Engineer: The target is a poly(ADP-ribose) polymerase, possibly just one domain of it.

Target sequence: MEARLGRTNIEETLFHGTDEQTCDKINKFGFNRSFCGKNATAYGNGTYFAVNANYSARPQYAKPNAYGVRHMYLTKVLVGDYIRGNHGMITPPNKPSHPDQQYDCVVDNVNQPGIYVIFHDAQAYPEYLIKFQ

Starting minibinder, 83 residues: MEFTREELEEILRKMKKVLRKVVRQMKDYGITRISIIPNLDENGDIVATLDFKKLKFKIGGEDDEEAQEAFENYKKEIEEILN

What does the site look like?

Analyst: It centres on the target strand from Pro126 to Gln133, which pairs with the binder's first strand. The binder's first helix lies against target Phe15, Ala53, Ala57, Leu74, Tyr128 and Phe132. All structures and binding changes here are computed predictions, not measurements.

Engineer: Does the binder swap Asp41Ser disrupt association?

Analyst: No, predicted association is unaffected, so the starting design remains the baseline, the best so far. Neither side chain at this loop position keeps contact with the target.

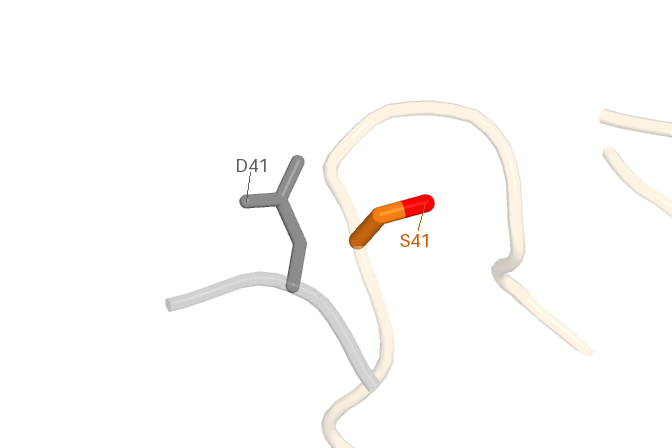
Asp41Ser, with the old side chain gray and the new orange; target residues, blue in other close-ups, are too distant to appear. The close-ups each come from a single predicted structure, whose polar contacts are dashed; the discussion ignores those that don't recur across predictions.

Engineer: What's the verdict on Pro38Glu?

Analyst: Favorable: stronger predicted binding, making this mutant the baseline. Both residues rest against target Tyr128, while binder Ile34 gains contact with target Phe132. Proline constrains the backbone and lacks an amide hydrogen, so removing it may suit the pairing strand.

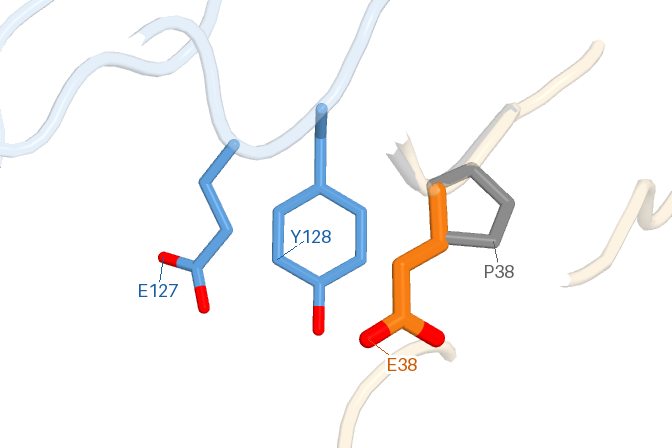
Pro38Glu beside target Glu127 and Tyr128.

Engineer: Would Thr32Ile with Glu38Pro make a stronger or weaker binder?

Analyst: Weaker, by prediction, so both are dropped. Binder Ile32 keeps threonine's backbone hydrogen bond to target Gln133 and adds packing there, and position 38 still meets target Tyr128. The returning proline is the likelier cause, since removing it alone helps.

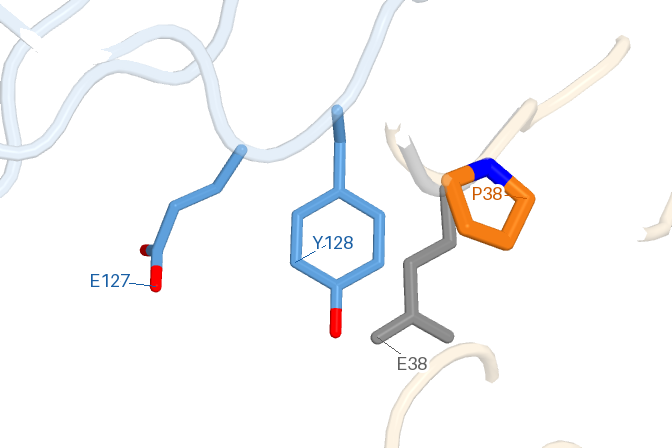
Glu38Pro beside target Glu127 and Tyr128.

Engineer: Is Arg33Lys with Asn73Lys beneficial, detrimental or neutral?

Analyst: Neutral in the model, so the baseline stays. Binder Lys33 retains the backbone bond to target Gln133 and also leans on that residue. Position 73, in the binder's second helix, has no lasting target contact either way.

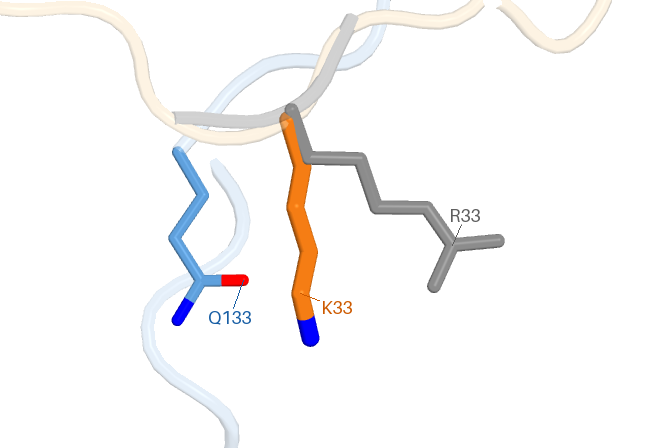
Arg33Lys beside target Gln133.

Engineer: Should I worry about Val18Ile with Gln68Ser?

Analyst: No, they seem to leave predicted binding alone, and neither is kept. On the binder's first helix, isoleucine covers target Leu74 and Tyr128 just as valine does. Binder position 68 stays off the interface.

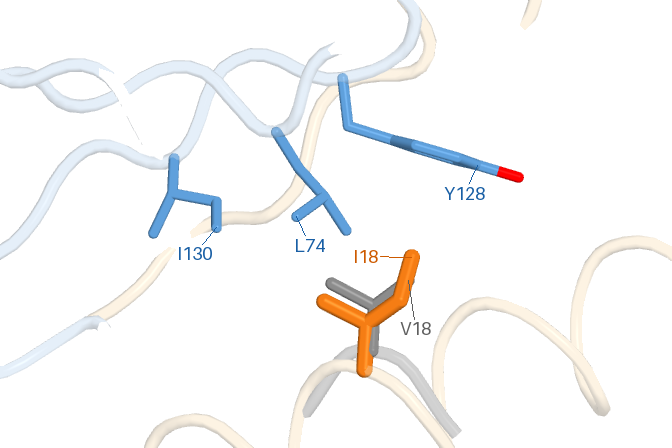
Val18Ile among target Leu74, Tyr128 and Ile130.

Engineer: Which direction does binding move with Arg33Lys and Asp64Asn?

Analyst: Nowhere; the prediction stays flat and the baseline holds. Binder Lys33 again adds packing to its backbone bond with target Gln133, while binder loop position 64 makes no steady contact before or after.

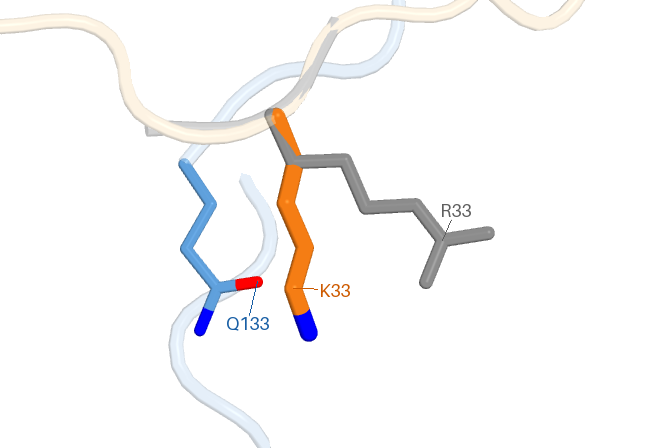
Arg33Lys next to target Gln133.

Engineer: Does Leu40Pro disrupt association?

Analyst: Yes, predicted association weakens, and the swap is discarded. Proline touches target Tyr73, Pro126, Tyr128 and Leu129, but gives up leucine's backbone hydrogen bond to target Tyr125. Backbone bonding and shape may matter more than extra packing at this end of the strand.

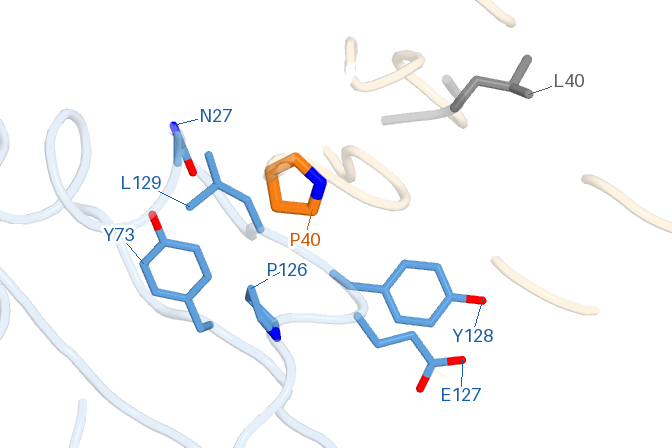
Leu40Pro near target Tyr73 and Pro126 through Leu129, with the old binder overlaid on the new pose.

Engineer: What's the verdict on Ile11Leu with Glu72Asn?

Analyst: Unfavorable: weaker predicted binding, so the baseline stands. Neither helix position holds a target contact, before or after. Binder Ile34 loses target Phe132, and binder Asn39 loses its hydrogen bond to target Pro126, but the contacts don't explain how these swaps would cause that.

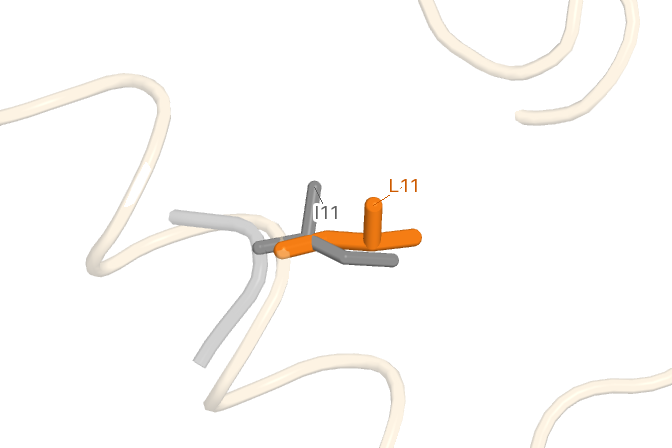
Ile11Leu, with no target residue near enough to draw.

Engineer: Would Met26Val with Ile37Glu bind more strongly or more weakly?

Analyst: More weakly in the model, so neither carries forward. Binder Met26 spans target Ala53, Ala57 and Phe132, whereas the shorter valine reaches only Ala53. Binder Glu37 stays paired with target Leu129 and trades packing on target Lys131 for a salt bridge. Lost hydrophobic coverage may outweigh that bridge, though either swap could be responsible.

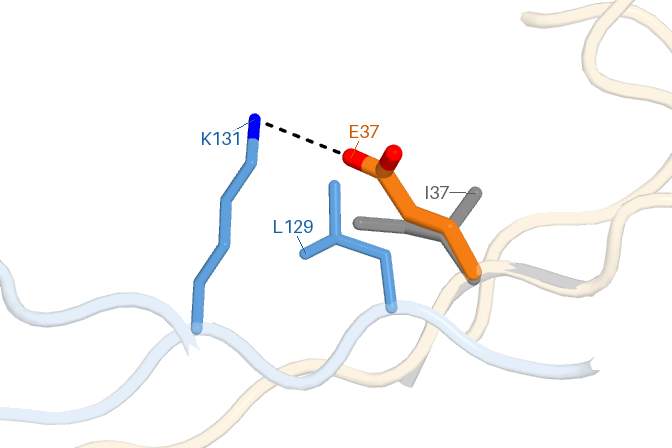
Ile37Glu beside target Leu129 and Lys131.

Engineer: Choose a label for Gln25Phe: beneficial, detrimental or neutral.

Analyst: Neutral, as computed, and it isn't kept. Glutamine's hydrogen bond to the backbone of target Ala53 disappears, and the ring settles against target Ala53, Asn54, Ala57 and Phe132. The pose shifts and binder Met26 loses its hold on that patch, so one hydrophobic group may simply replace another.

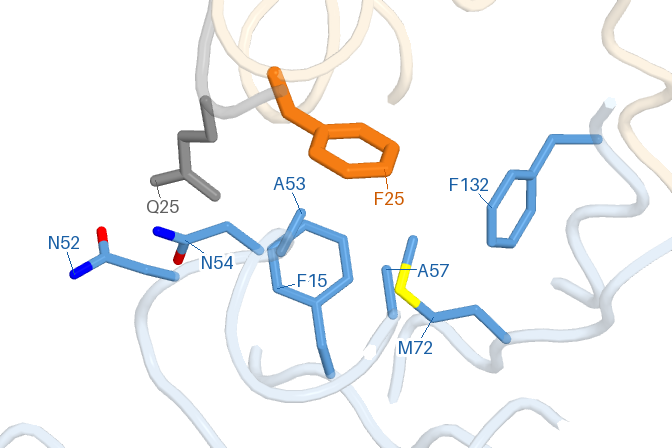
Gln25Phe among target Asn52, Ala53, Asn54, Ala57 and Phe132.

Engineer: Should I worry about Arg33Lys by itself?

Analyst: No, expected binding is about the same, leaving the baseline in place. Lysine adds packing against target Gln133, but the hydrogen bond there runs between backbones, which probably explains why either side chain serves.

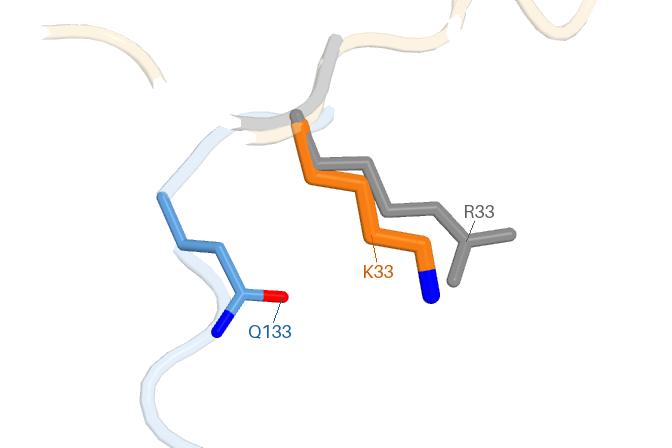
Arg33Lys with target Gln133.

Engineer: Which way does binding move with Glu38Asp and Leu40Phe?

Analyst: Sharply downward in the prediction, so both are rejected. Binder Asp38 still meets target Tyr128. Binder Phe40 lies against target Pro126 and Glu127 but loses the backbone bond to target Tyr125, and binder Asn39 loses its bond to target Pro126. Aspartate's poor fit to strands, the bulky ring or both may disturb the pairing.

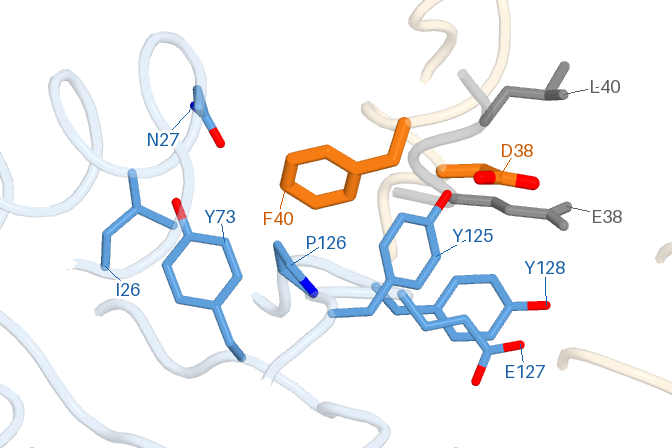
Leu40Phe and Glu38Asp near target Tyr73 and Tyr125 through Tyr128.

Engineer: Does Gln25Glu disrupt association?

Analyst: Yes, modelled association is weaker, so glutamine stays. Glutamate preserves the packing on target Asn52 and Ala53 and the hydrogen bond to the latter, so those contacts don't explain it. A negative charge may be costly in this patch; nearby, binder Tyr29 loses its bond to target Arg70 and its contact with target Phe132.

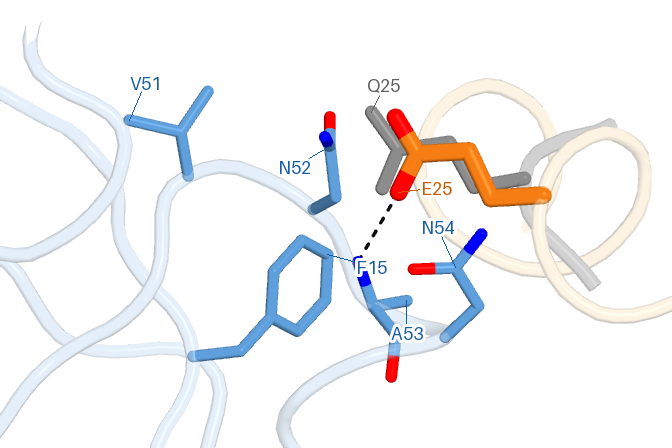
Gln25Glu near target Phe15, Asn52 and Ala53.

Engineer: What's the verdict on Glu38Arg with Asn39Arg?

Analyst: Indifferent: no real predicted change, and no new baseline. Binder Arg38 still touches target Tyr128. Binder Arg39 keeps asparagine's bonds and adds others to target Asn27 and Tyr125, without net benefit. That suggests binder position 38 needn't be acidic, although the swaps could offset each other.

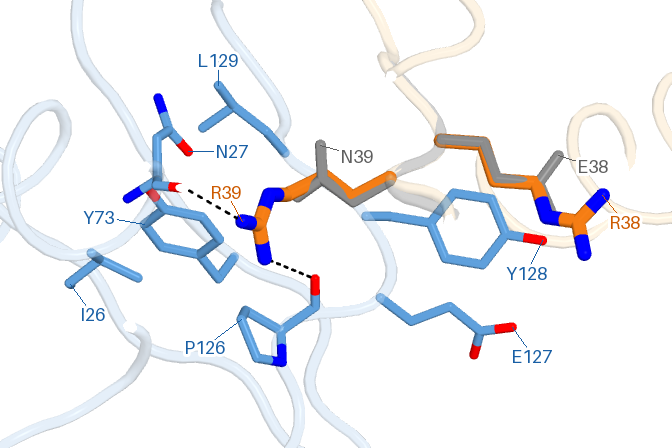
Asn39Arg and Glu38Arg near target Asn27, Pro126, Glu127 and Tyr128.

Engineer: Would Arg33Lys with Asn43Asp make a stronger or weaker binder?

Analyst: Stronger, by prediction, and this mutant becomes the baseline. The pose shifts, moving binder residue 33's backbone bond from target Gln133 to Lys131, despite the neighboring positive charges. Binder loop position 43, previously out of contact, now grazes target Asn27 and Lys28. Since Arg33Lys alone is neutral, the aspartate seems to matter, alone or in combination, perhaps through attraction to target Lys28.

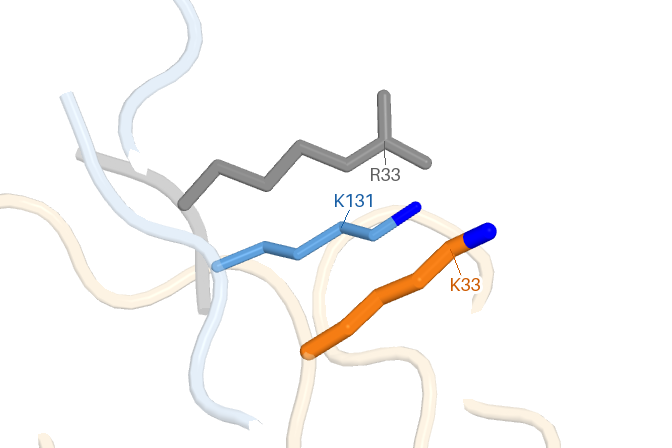
Arg33Lys beside target Lys131, with the old binder overlaid on the new pose.

Engineer: Is Val18Ile with Thr32Ile beneficial, detrimental or neutral?

Analyst: Beneficial in the model, so both join the baseline. Binder Ile18 reaches target Leu74 and Tyr128, where valine in this pose meets only Tyr128. Binder Ile32 exchanges threonine's hydrogen bonds to target Lys131 for packing against target Phe132. Each swap appears in an earlier mutant that doesn't improve, so the shifted pose may reward added hydrophobic bulk, but their shares can't be separated.

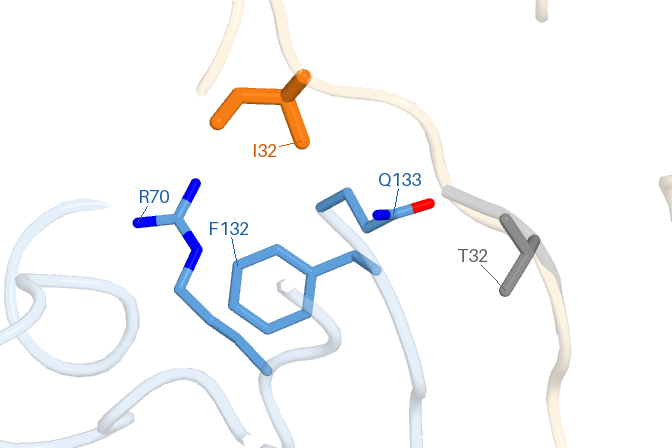
Thr32Ile near target Arg70, Phe132 and Gln133, with the old binder overlaid on the new pose.

Engineer: Should I worry about Asn39Ile?

Analyst: No, predicted binding holds level, and the baseline is unchanged. Isoleucine loses the hydrogen bond to target Glu127's backbone but stays against target Tyr128. That bond may be dispensable, or offset by new packing from binder Met15 and Glu38.

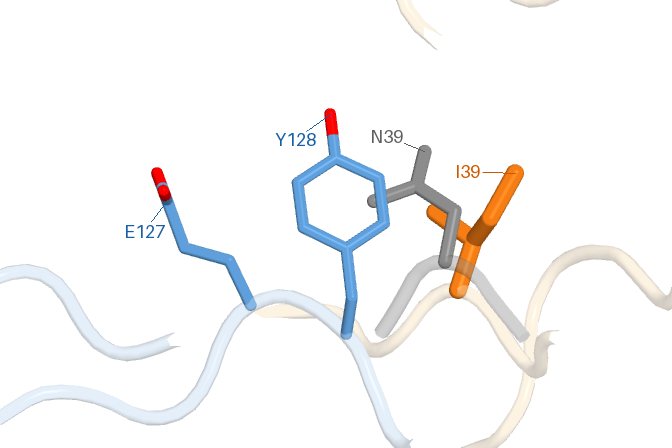
Asn39Ile beside target Glu127 and Tyr128.

Engineer: Which direction does binding move with Ile18Val and Ile34Val?

Analyst: Steeply downward, as computed, so both isoleucines stay. Binder Val18 loses target Leu74. Binder position 34 goes from brushing target Ile130, Lys131 and Phe132 to resting on target Tyr128, which binder Ile37 no longer covers. Trimming both side chains may underfill the hydrophobic seam, though neither swap is isolated here.

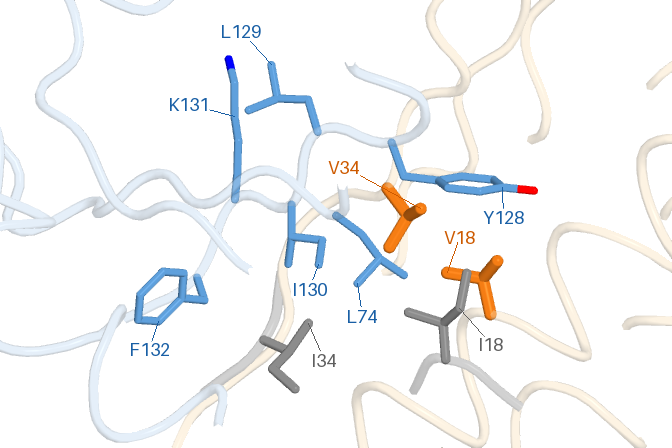
Ile18Val and Ile34Val near target Leu74 and Tyr128 through Phe132.

Engineer: Does Met26Trp with Ile34Tyr disrupt association?

Analyst: Yes, predicted association is far weaker, and the mutant is dropped. Tryptophan keeps methionine's contacts and adds target Asn54, Met72 and Ile130. Binder Tyr34 replaces glancing contacts with a backbone bond to target Gln133, while binder Val22 loses target Phe15. Two large aromatics may crowd the interface despite touching more of it.

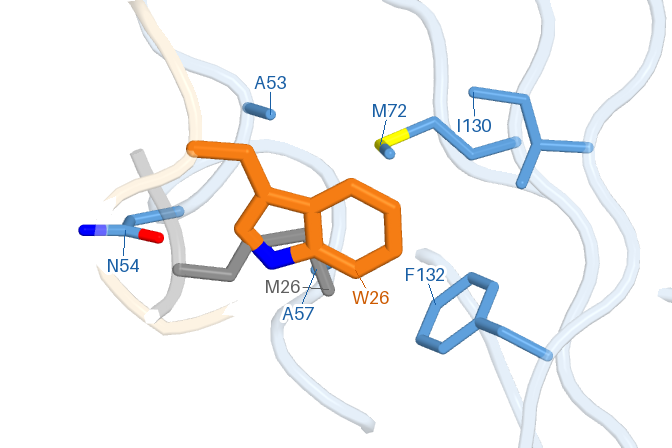
Met26Trp among target Ala53, Asn54, Ala57, Met72, Ile130 and Phe132.

Engineer: Which design is best overall?

Analyst: The one carrying Val18Ile, Thr32Ile, Arg33Lys, Pro38Glu and Asn43Asp. It is predicted to bind far better than the start, with a confidently modelled interface.

Final sequence: MEFTREELEEILRKMKKILRKVVRQMKDYGIIKISIIENLDEDGDIVATLDFKKLKFKIGGEDDEEAQEAFENYKKEIEEILN

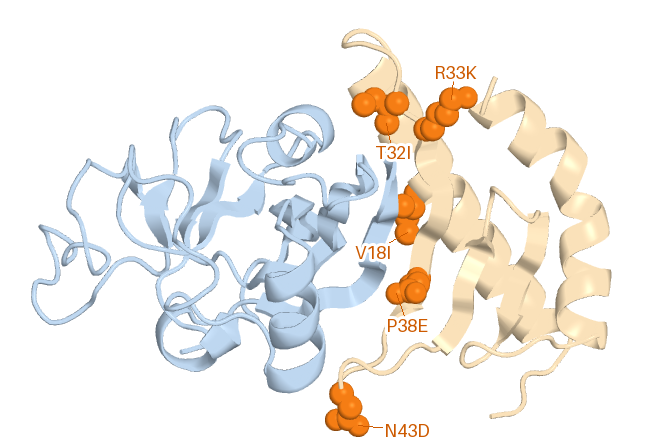
The final complex, with the target pale blue, the binder pale orange and side chains that differ from the start as orange spheres.

Engineer: So what does this target want from a binder?

Analyst: The predictions favor a binder strand, residues 33 to 40, whose backbone pairs with target Gln133, Lys131, Leu129 and Glu127. Binder position 38 suits a strand-compatible residue such as glutamate, which ends up in a salt bridge with target Lys131. Leucine is preferred at binder position 40, while 33 and 39 are more tolerant, and aspartate at 43 appears helpful.

Alongside, they favor medium-sized hydrophobic side chains: binder Ile18 on target Leu74 and Tyr128, binder Met26 on target Ala53, Ala57 and Phe132, and binder Ile32 on target Phe132, with isoleucine retained at binder position 34. Binder position 25 fares better uncharged.

They disfavor proline at binder positions 38 and 40, glutamate at 25, and the pairing of Asp38 with Phe40. Shrinking binder residues 18 and 34 together, or putting large aromatics at both 26 and 34, is predicted to be especially costly.